Exploring a nanobody interface with an anti-sigma-factor antagonist

A helix, a neighboring strand and short stretches of loop form the surface that a nanobody covers on our target, the anti-sigma-factor antagonist from Geodermatophilus. All structures and outcomes here come from computation, with none measured in the laboratory.

Target sequence: MSLPPSSPVGELPRPPLLAEVDVVGGRLRLIGRLDSRTARILHSAVSGLLLTEQRRWVLDVAALTVTDHTGLRAIGAAYRRLLRHDRRMTLSGTSPDLQRVLTRLRLGPHLLDDDHAEPVPA

Starting nanobody: EVQLVESGGGLVQPGRSLTLSCAASGSDFSLYIDGWYRQAPGKQRELVAAIHEQVYMYADSVKGRFTISRDNAKNSIYLQMNSLRPEDTALYYCARTPIKDLSKTYWGQGTQVTVSS

Predicted complex (target, then binder):
């Protein structure tokens, strides 16, 4: 049996994208960089959310840097995948730059509400 | 057909550690989300930990104490449980969920973990 990967304390290497899940509160917090190399991590995190009974999710992106269009499309894909499985996703902590890009991609009405996200009916 | 065989449960004192193992028949770890669930008497079954590729998920109640891992060559999934508490007492199930059909979870038979002085 191998030991688990260590997340040593202090000054430690961090993954390029960390996903933290609060199932009871319905929150997925993303920390780090979302781009073509890390979009897979978001997809896997969404798969994990779908194993729970929680139907309403807030994707907290306050500590997230989206560095390319693949990262932006991954957010849209997460929304559509959750919606396909009768779950709702909204964003919190968006920067003004991210808000503008999401609006241009026609994702704003479904995802954006500055700190007042309203999930669509389940 | 997917078959899952758990082992490693038992009776332990609070504060001690225990390692659960799950041997999965079949192959190709990328096709499944693997995980551990538990069910205490009178409670609903709950997800304890799950792993798919580079993503690890943990219930809030076990973060920092439990670690899920996977040996891809042996197609085995492990749950290291440290600092066990009486509220961790439950029947623990290994489970495997196809990524392409999340409604089709395959379940092991369960292994009992009892934390009691």
């Amino acid at each position: 049996m191998s030991l688990p990967p260590s997340s040593p304390v202090g000054e430690l290497p961090r993954p390029p994208l960390l996903a933290e899940v609060d199932v009871v509160g319905g929150r997925l917090r993303l920390i780090g960089r979302l781009d073509s190399r890390t979009a897979r991590i978001l997809h896997s995190a969404v798969s994990g959310l779908l194993l729970t009974e929680q139907r309403r999710w807030v994707l907290d992106v306050a500590a997230l840097t989206v560095t390319d269009h693949t990262g932006l499309r991954a957010i849209g894909a997460a929304y559509r995948r959750l919606l396909r499985h009768d779950r709702r996703m909204t964003l919190s902590g968006t920067s003004p730059d991210l808000q503008r890009v999401l609006t241009r991609l026609r994702l704003g009405p479904h995802l954006l509400d500055d700190d007042h996200a309203e999930p669509v009916p389940a | 057909e997917v078959q899952l065989v758990e082992s490693g449960g038992g009776l332990v004192q609070p504060g001690r550690s225990l390692t659960l193992s799950c041997a999965a028949s079949g192959s190709d770890f990328s096709l499944y989300i693997d995980g551990w669930y538990r069910q205490a008497p009178g409670k609903q079954r709950e997800l304890v930990a799950a792993i798919h590729e580079q993503v690890y998920m943990y219930a809030d109640s076990v973060k920092g104490r439990f670690t899920i891992s996977r040996d891809n060559a042996k197609n085995s999934i492990y749950l290291q449980m440290n600092s066990l508490r009486p509220e961790d007492t439950a029947l623990y199930y290994c489970a495997r969920t196809p990524i392409k059909d999340l409604s089709k979870t395959y379940w092991g038979q369960g292994t009992q973990v009892t934390v009691s002085s």

Numbering runs sequentially along each chain, without an antibody scheme. Mutations are always in the binder, and the residues they touch belong to the target. Each candidate is made from, and compared with, the best design so far, called the parent sequence.

Problem: Binder V55 in CDR2 rests on target I41, S44 and A45. In CDR3, I99 grazes S47 and R81, and L102 meets L50. What do V55L, I99L and L102F do together?

Solution: The candidate ranks worse. It has no reliable predicted placement, so contacts cannot tell us why.

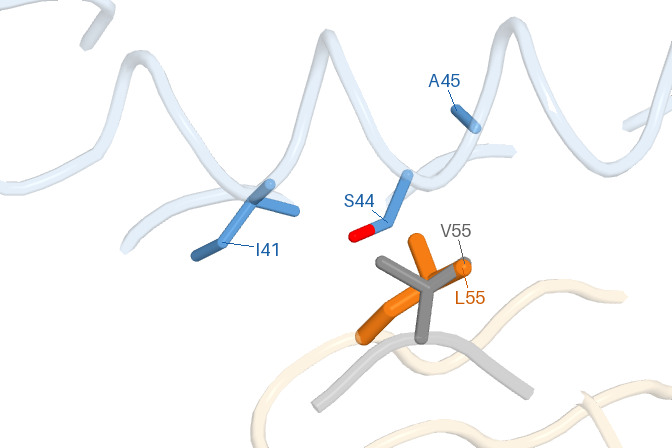
V55L near target I41, S44 and A45, with the old side chain gray, the new one orange and target residues blue. The close-ups each come from a single predicted structure, whose polar contacts are dashed; the text counts only contacts that most of the models share.

Problem: Binder I33 in CDR1 touches S47 and L51, M57 in CDR2 covers V21 and G48, and L102 meets L50. How do I33H, M57F and L102W fare?

Solution: They are predicted to diminish binding, and the geometry is uncertain. Three new rings may be hard to accommodate at once.

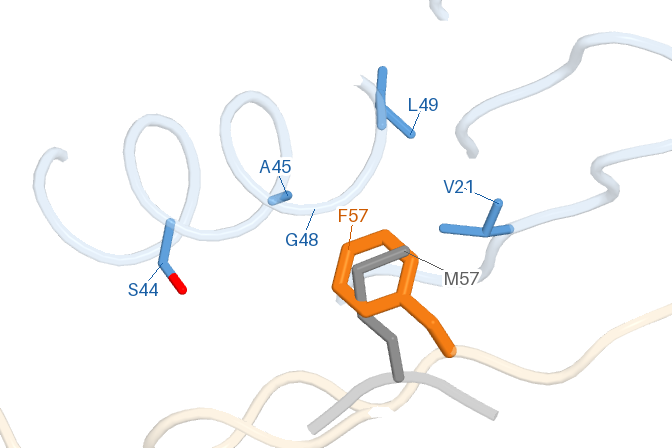
M57F beside target V21 and G48.

Problem: Binder I33 lies against S47 and L51, H52 hydrogen-bonds to S44, and E53 forms a salt bridge with R40. What follows from I33W, H52V and E53D?

Solution: The set is predicted to be harmful. No dependable structure emerges, though valine's side chain cannot supply histidine's hydrogen bond, which may contribute.

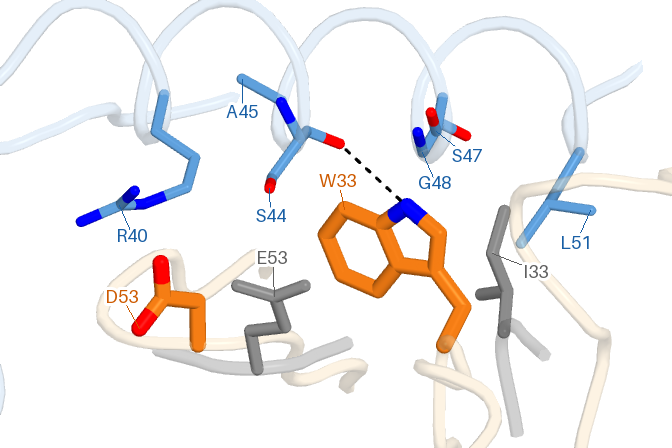
I33W and E53D with target R40, S47 and L51.

Problem: Binder I99 only brushes S47 and R81. What happens with the small, polar replacement I99S?

Solution: The rank is about the same. The binder shifts and serine finds no lasting contact, suggesting that isoleucine contributes little.

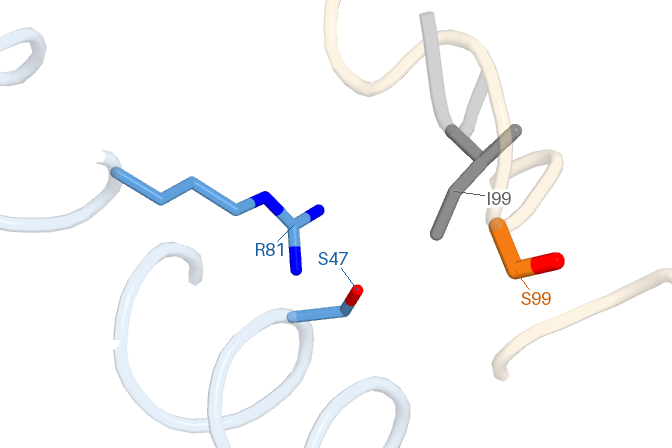
I99S near target S47 and R81.

Problem: What if I99H puts a polar ring at that same spot by S47 and R81?

Solution: It is predicted to be harmless, without a gain. The binder moves, H99 grazes target H43, S47 and R81, and binder L102 reaches S47, additions that are perhaps too light to matter.

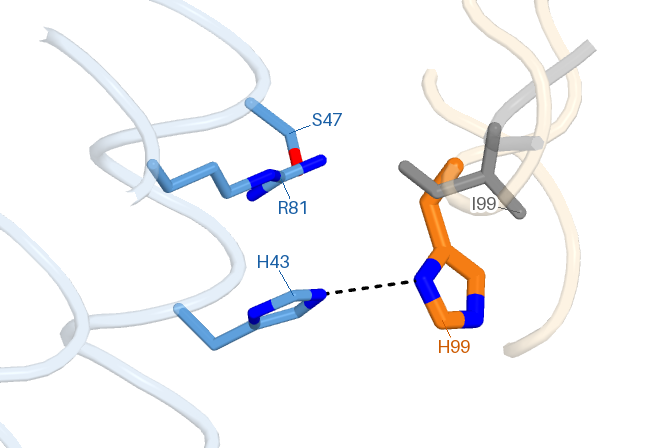
I99H near target H43, S47 and R81.

Problem: How does the larger ring of I99Y compare with isoleucine's glancing contact on S47 and R81?

Solution: They rank about equally, so the starting design remains the parent sequence. In a shifted arrangement, tyrosine hydrogen-bonds to target H43 and lies against H43, S44 and S47. Extra contacts need not improve a design.

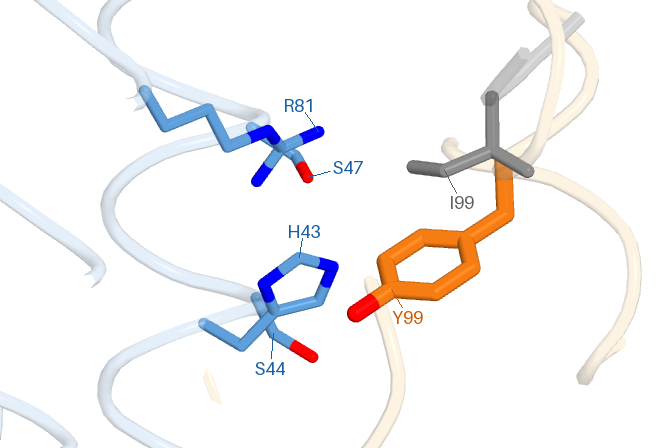
I99Y with target H43, S44 and S47.

Problem: Binder I33 touches S47 and L51, Y56 has no stable contact, and M57 covers V21 and G48. What do I33Y, Y56F and M57L bring?

Solution: This candidate ranks far better, and all three mutations enter the parent sequence. Y33 hydrogen-bonds to the backbone and side chain of target S44 and lies across S44, S47, G48 and L51. F56 makes no lasting contact, while L57 keeps methionine's partners. As the binder shifts, D60 gains target V24, L102 gains S47, and V55 loses I41. Tyrosine plausibly helps because G48, lacking a side chain, leaves room for a ring, but this candidate alone cannot apportion credit.

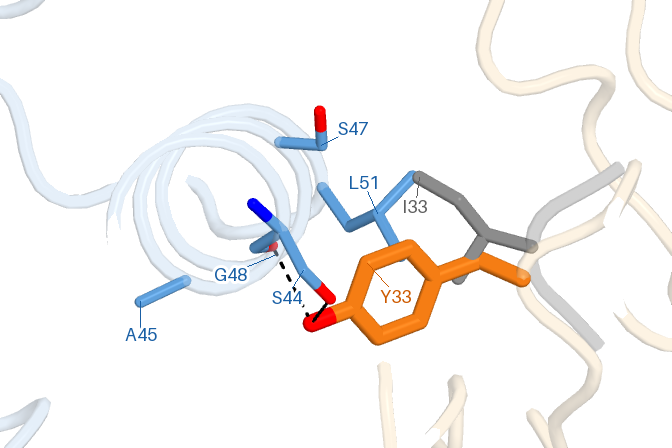
I33Y against target S44, S47, G48 and L51.

Problem: Binder Y33 now bonds to S44 and spans the helix, V55 touches S44 and A45, and T97 meets L51. What is the effect of Y33L, V55Y and T97F?

Solution: They are predicted to destabilize the complex greatly, with no trustworthy placement. Losing the ring at 33 or crowding the other sites could be responsible.

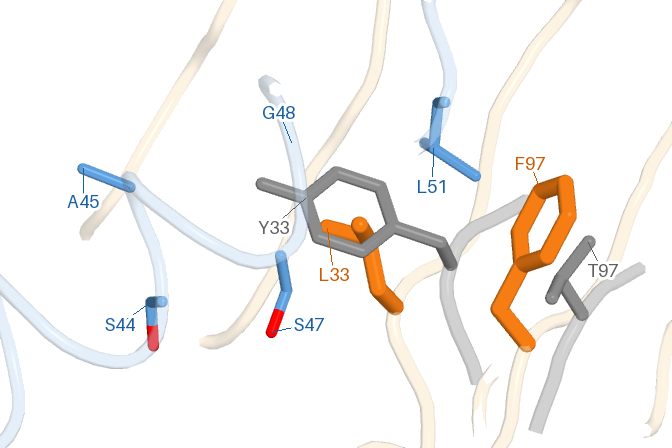
Y33L and T97F with target S44, G48 and L51.

Problem: Binder H52 bonds to S44, V55 touches S44 and A45, and L57 covers V21 and G48. Where do H52N, V55I and L57M rank?

Solution: They rank far worse. I55 adds target A19 and I41, and M57 keeps the same partners, but N52 only skims S44. Hydrogen bonds also vanish between binder Y33 and the S44 side chain, and between binder K63 and the V21 backbone. Asparagine may be too short to stand in for histidine.

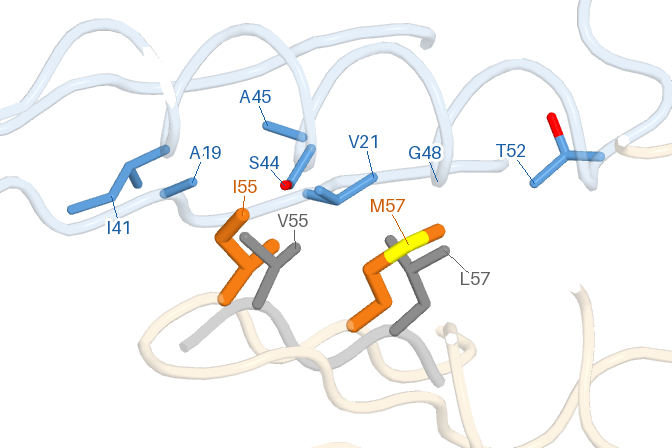
V55I and L57M with target A19, V21, I41 and G48.

Problem: Binder Y33 and H52 both bond to S44, while L57 sits on V21 and G48. What about Y33I, H52N and L57M?

Solution: Predicted binding falls sharply. The structure is uncertain, but altering both hydrogen-bonding partners of S44 is a plausible cause.

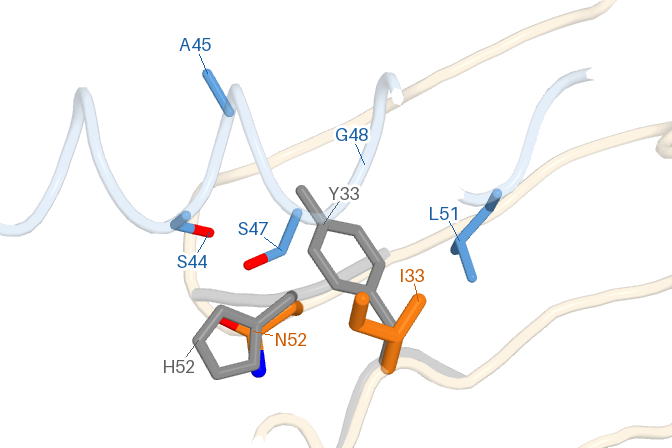
Y33I and H52N laid onto the parent sequence's pose, near target S44 and S47.

Problem: Binder H52 hydrogen-bonds to S44. What does H52Q do alone?

Solution: It ranks worse. Glutamine keeps the bond, so the contacts do not explain the loss; histidine's more rigid ring may fit better.

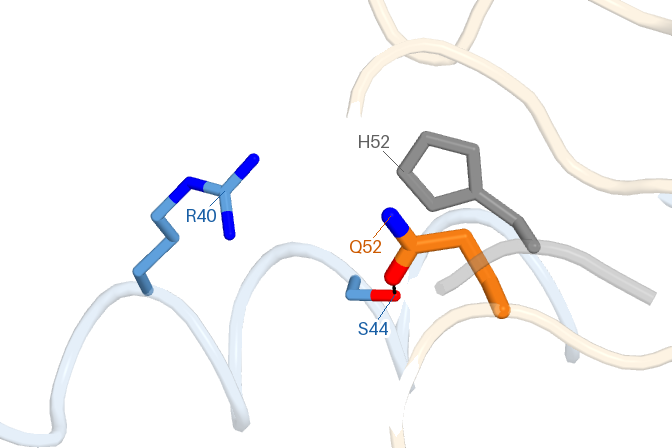
H52Q near target R40 and S44.

Problem: Binder H52 bonds to S44, V55 touches S44 and A45, and L102 meets S47 and L50. How do H52L, V55R and L102M fare?

Solution: They are predicted to be very harmful, and the binder cannot be placed reliably. Leucine's side chain cannot hydrogen-bond, and a long, charged arginine may suit the patch around A45 poorly.

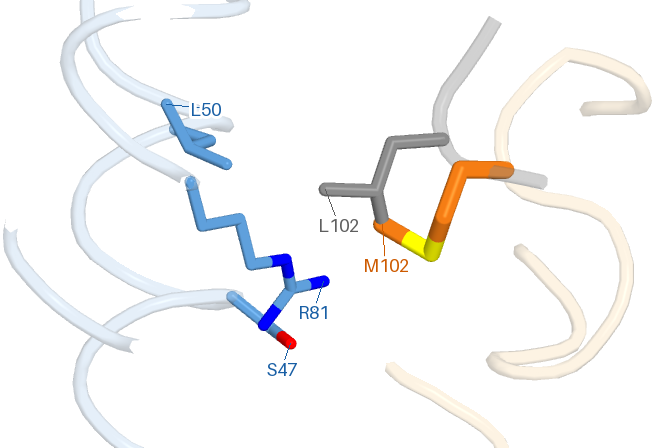
L102M laid onto the parent sequence's pose, near target S47 and L50.

Problem: Binder Y33 spans the helix from S44 to L51, V55 touches S44 and A45, and L57 covers V21 and G48. What comes of Y33K, V55F and L57I?

Solution: The candidate ranks far worse and yields no dependable structure. One possible cost is putting lysine's charge on an uncharged stretch of helix.

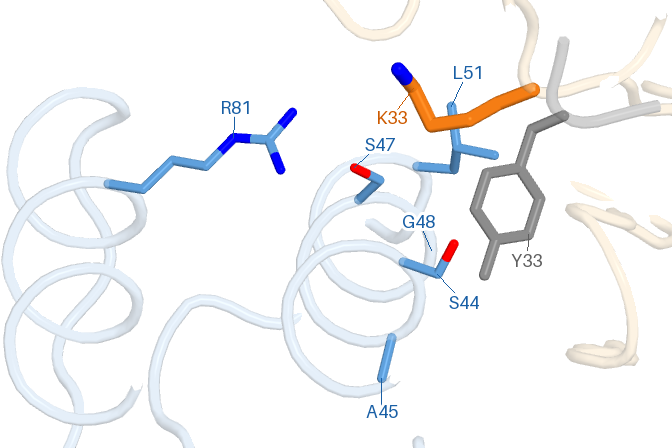
Y33K with target S44, S47, G48 and L51.

Problem: Binder V55 rests on S44 and A45. What happens when V55I is the only mutation?

Solution: It is predicted to boost binding and joins the parent sequence. Isoleucine keeps both contacts and reaches target A19, probably filling space between helix and strand. Binder K63 trades its bond to the V21 backbone for a salt bridge with target D22, and binder D60 no longer sits near that like charge. Y33 loses its bond to the S44 side chain but keeps the backbone one. The earlier loss with H52N, V55I and L57M therefore probably arises from one or both of the other mutations.

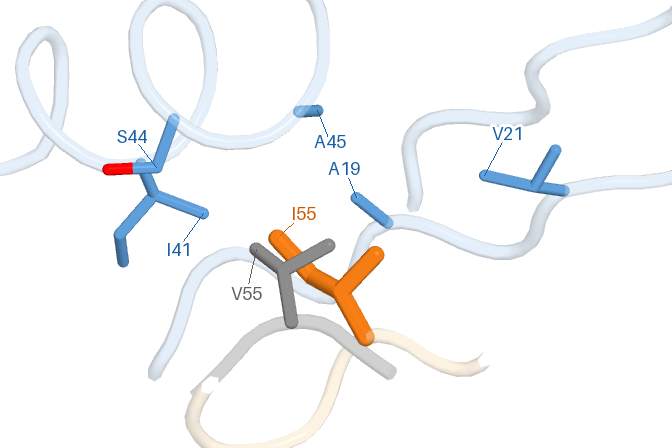
V55I with target A19, S44 and A45.

Problem: Binder Y33 and H52 bond to S44, and I55 touches A19, S44 and A45. What do Y33S, H52T and I55F change?

Solution: The complex is predicted to be much less stable. F55 adds target V21, L28 and G48, but binder S33 touches only L51 and binder T52 only S47. The salt bridge to D22 disappears, and binder D60 nears that acid again. Broader packing apparently cannot offset these losses.

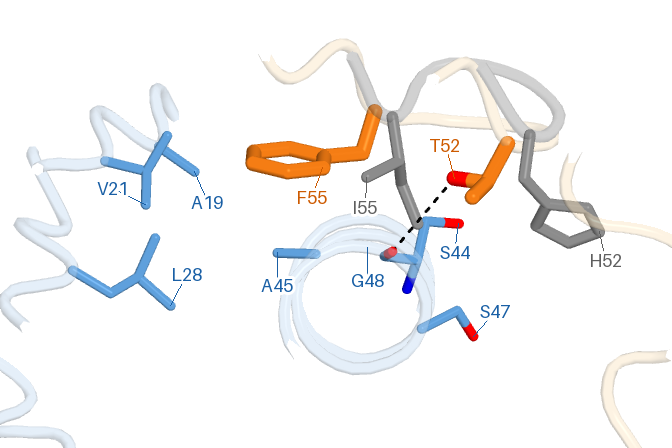
I55F and H52T near target A19, V21, L28 and S47, with the old binder laid onto the new pose.

Problem: Binder Y33 lies along the helix and bonds to the S44 backbone, I55 touches A19, S44 and A45, and T105 has no lasting contact. How do Y33F, I55V and T105I rank?

Solution: They rank far worse. The binder shifts, and F33 keeps target S47, G48 and L51 but loses S44. V55 gives up A19, while I105 finds no steady partner. The missing hydroxyl probably matters, although undoing V55I may share the blame.

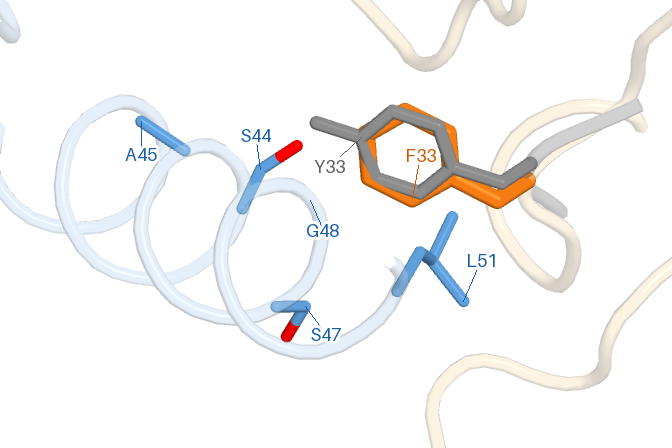
Y33F with target S44, S47, G48 and L51.

Problem: Binder Y33 contacts S44, S47, G48 and L51. What if Y33I alone restores the starting residue?

Solution: The reversal is predicted to diminish binding greatly, leaving the placement uncertain. This isolates position 33 and supports tyrosine as a major source of the earlier gain.

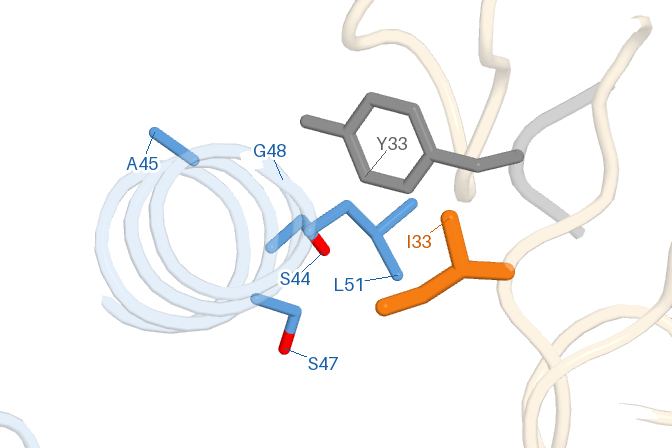
Y33I beside target S44, S47, G48 and L51.

Problem: Binder Y33 offers a hydroxyl to the S44 backbone and a ring to the helix. How does Y33S, with a hydroxyl on a short side chain, compare?

Solution: It ranks far worse, with no reliable structure. Serine probably lacks both the reach and the packing surface.

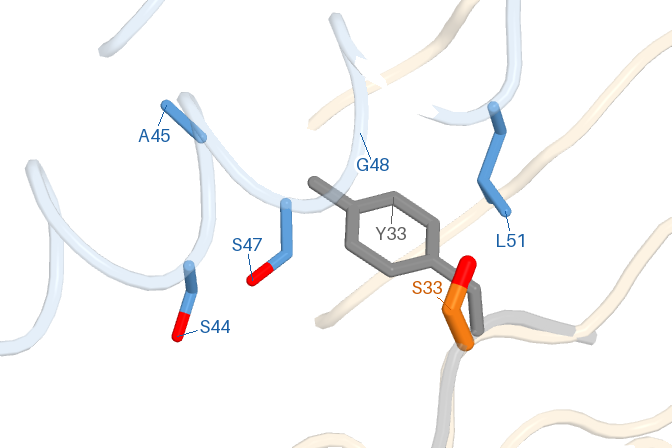
Y33S laid onto the parent sequence's pose, near target S44, G48 and L51.

The best design carries I33Y, V55I, Y56F and M57L. It ranks far better than the start, and its interface is predicted with confidence.

Final nanobody: EVQLVESGGGLVQPGRSLTLSCAASGSDFSLYYDGWYRQAPGKQRELVAAIHEQIFLYADSVKGRFTISRDNAKNSIYLQMNSLRPEDTALYYCARTPIKDLSKTYWGQGTQVTVSS

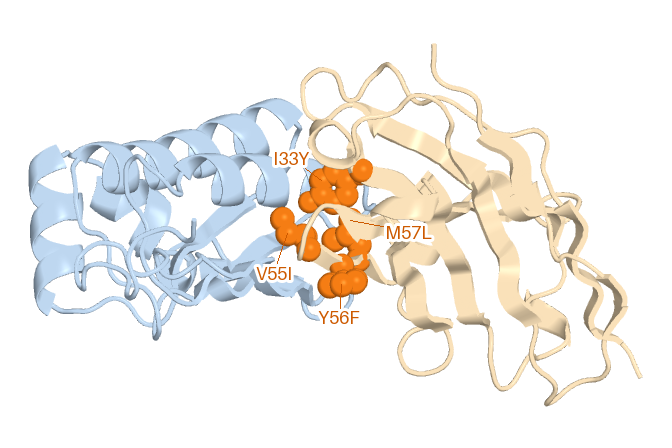
The final complex, with the target pale blue, the binder pale orange and side chains that differ from the start as orange spheres.

Against this target, the predictions favor tyrosine at binder position 33, with its ring along the helix and its hydroxyl reaching the S44 backbone. They prefer histidine at 52 as another partner for S44, even over a glutamine that keeps the bond. Medium-sized hydrophobic side chains bridge helix and strand: isoleucine at 55 on target A19, S44 and A45, and leucine at 57, never tested alone, on V21 and G48.

Around this core, binder L47 and T97 meet target L51, binder L102 covers S47 and L50, and binder K63 pairs with D22. Position 99 tolerates varied side chains without benefit. The predictions argue against replacing Y33 or H52 and, less firmly because other mutations always accompany them, against aromatic or long charged residues at 55.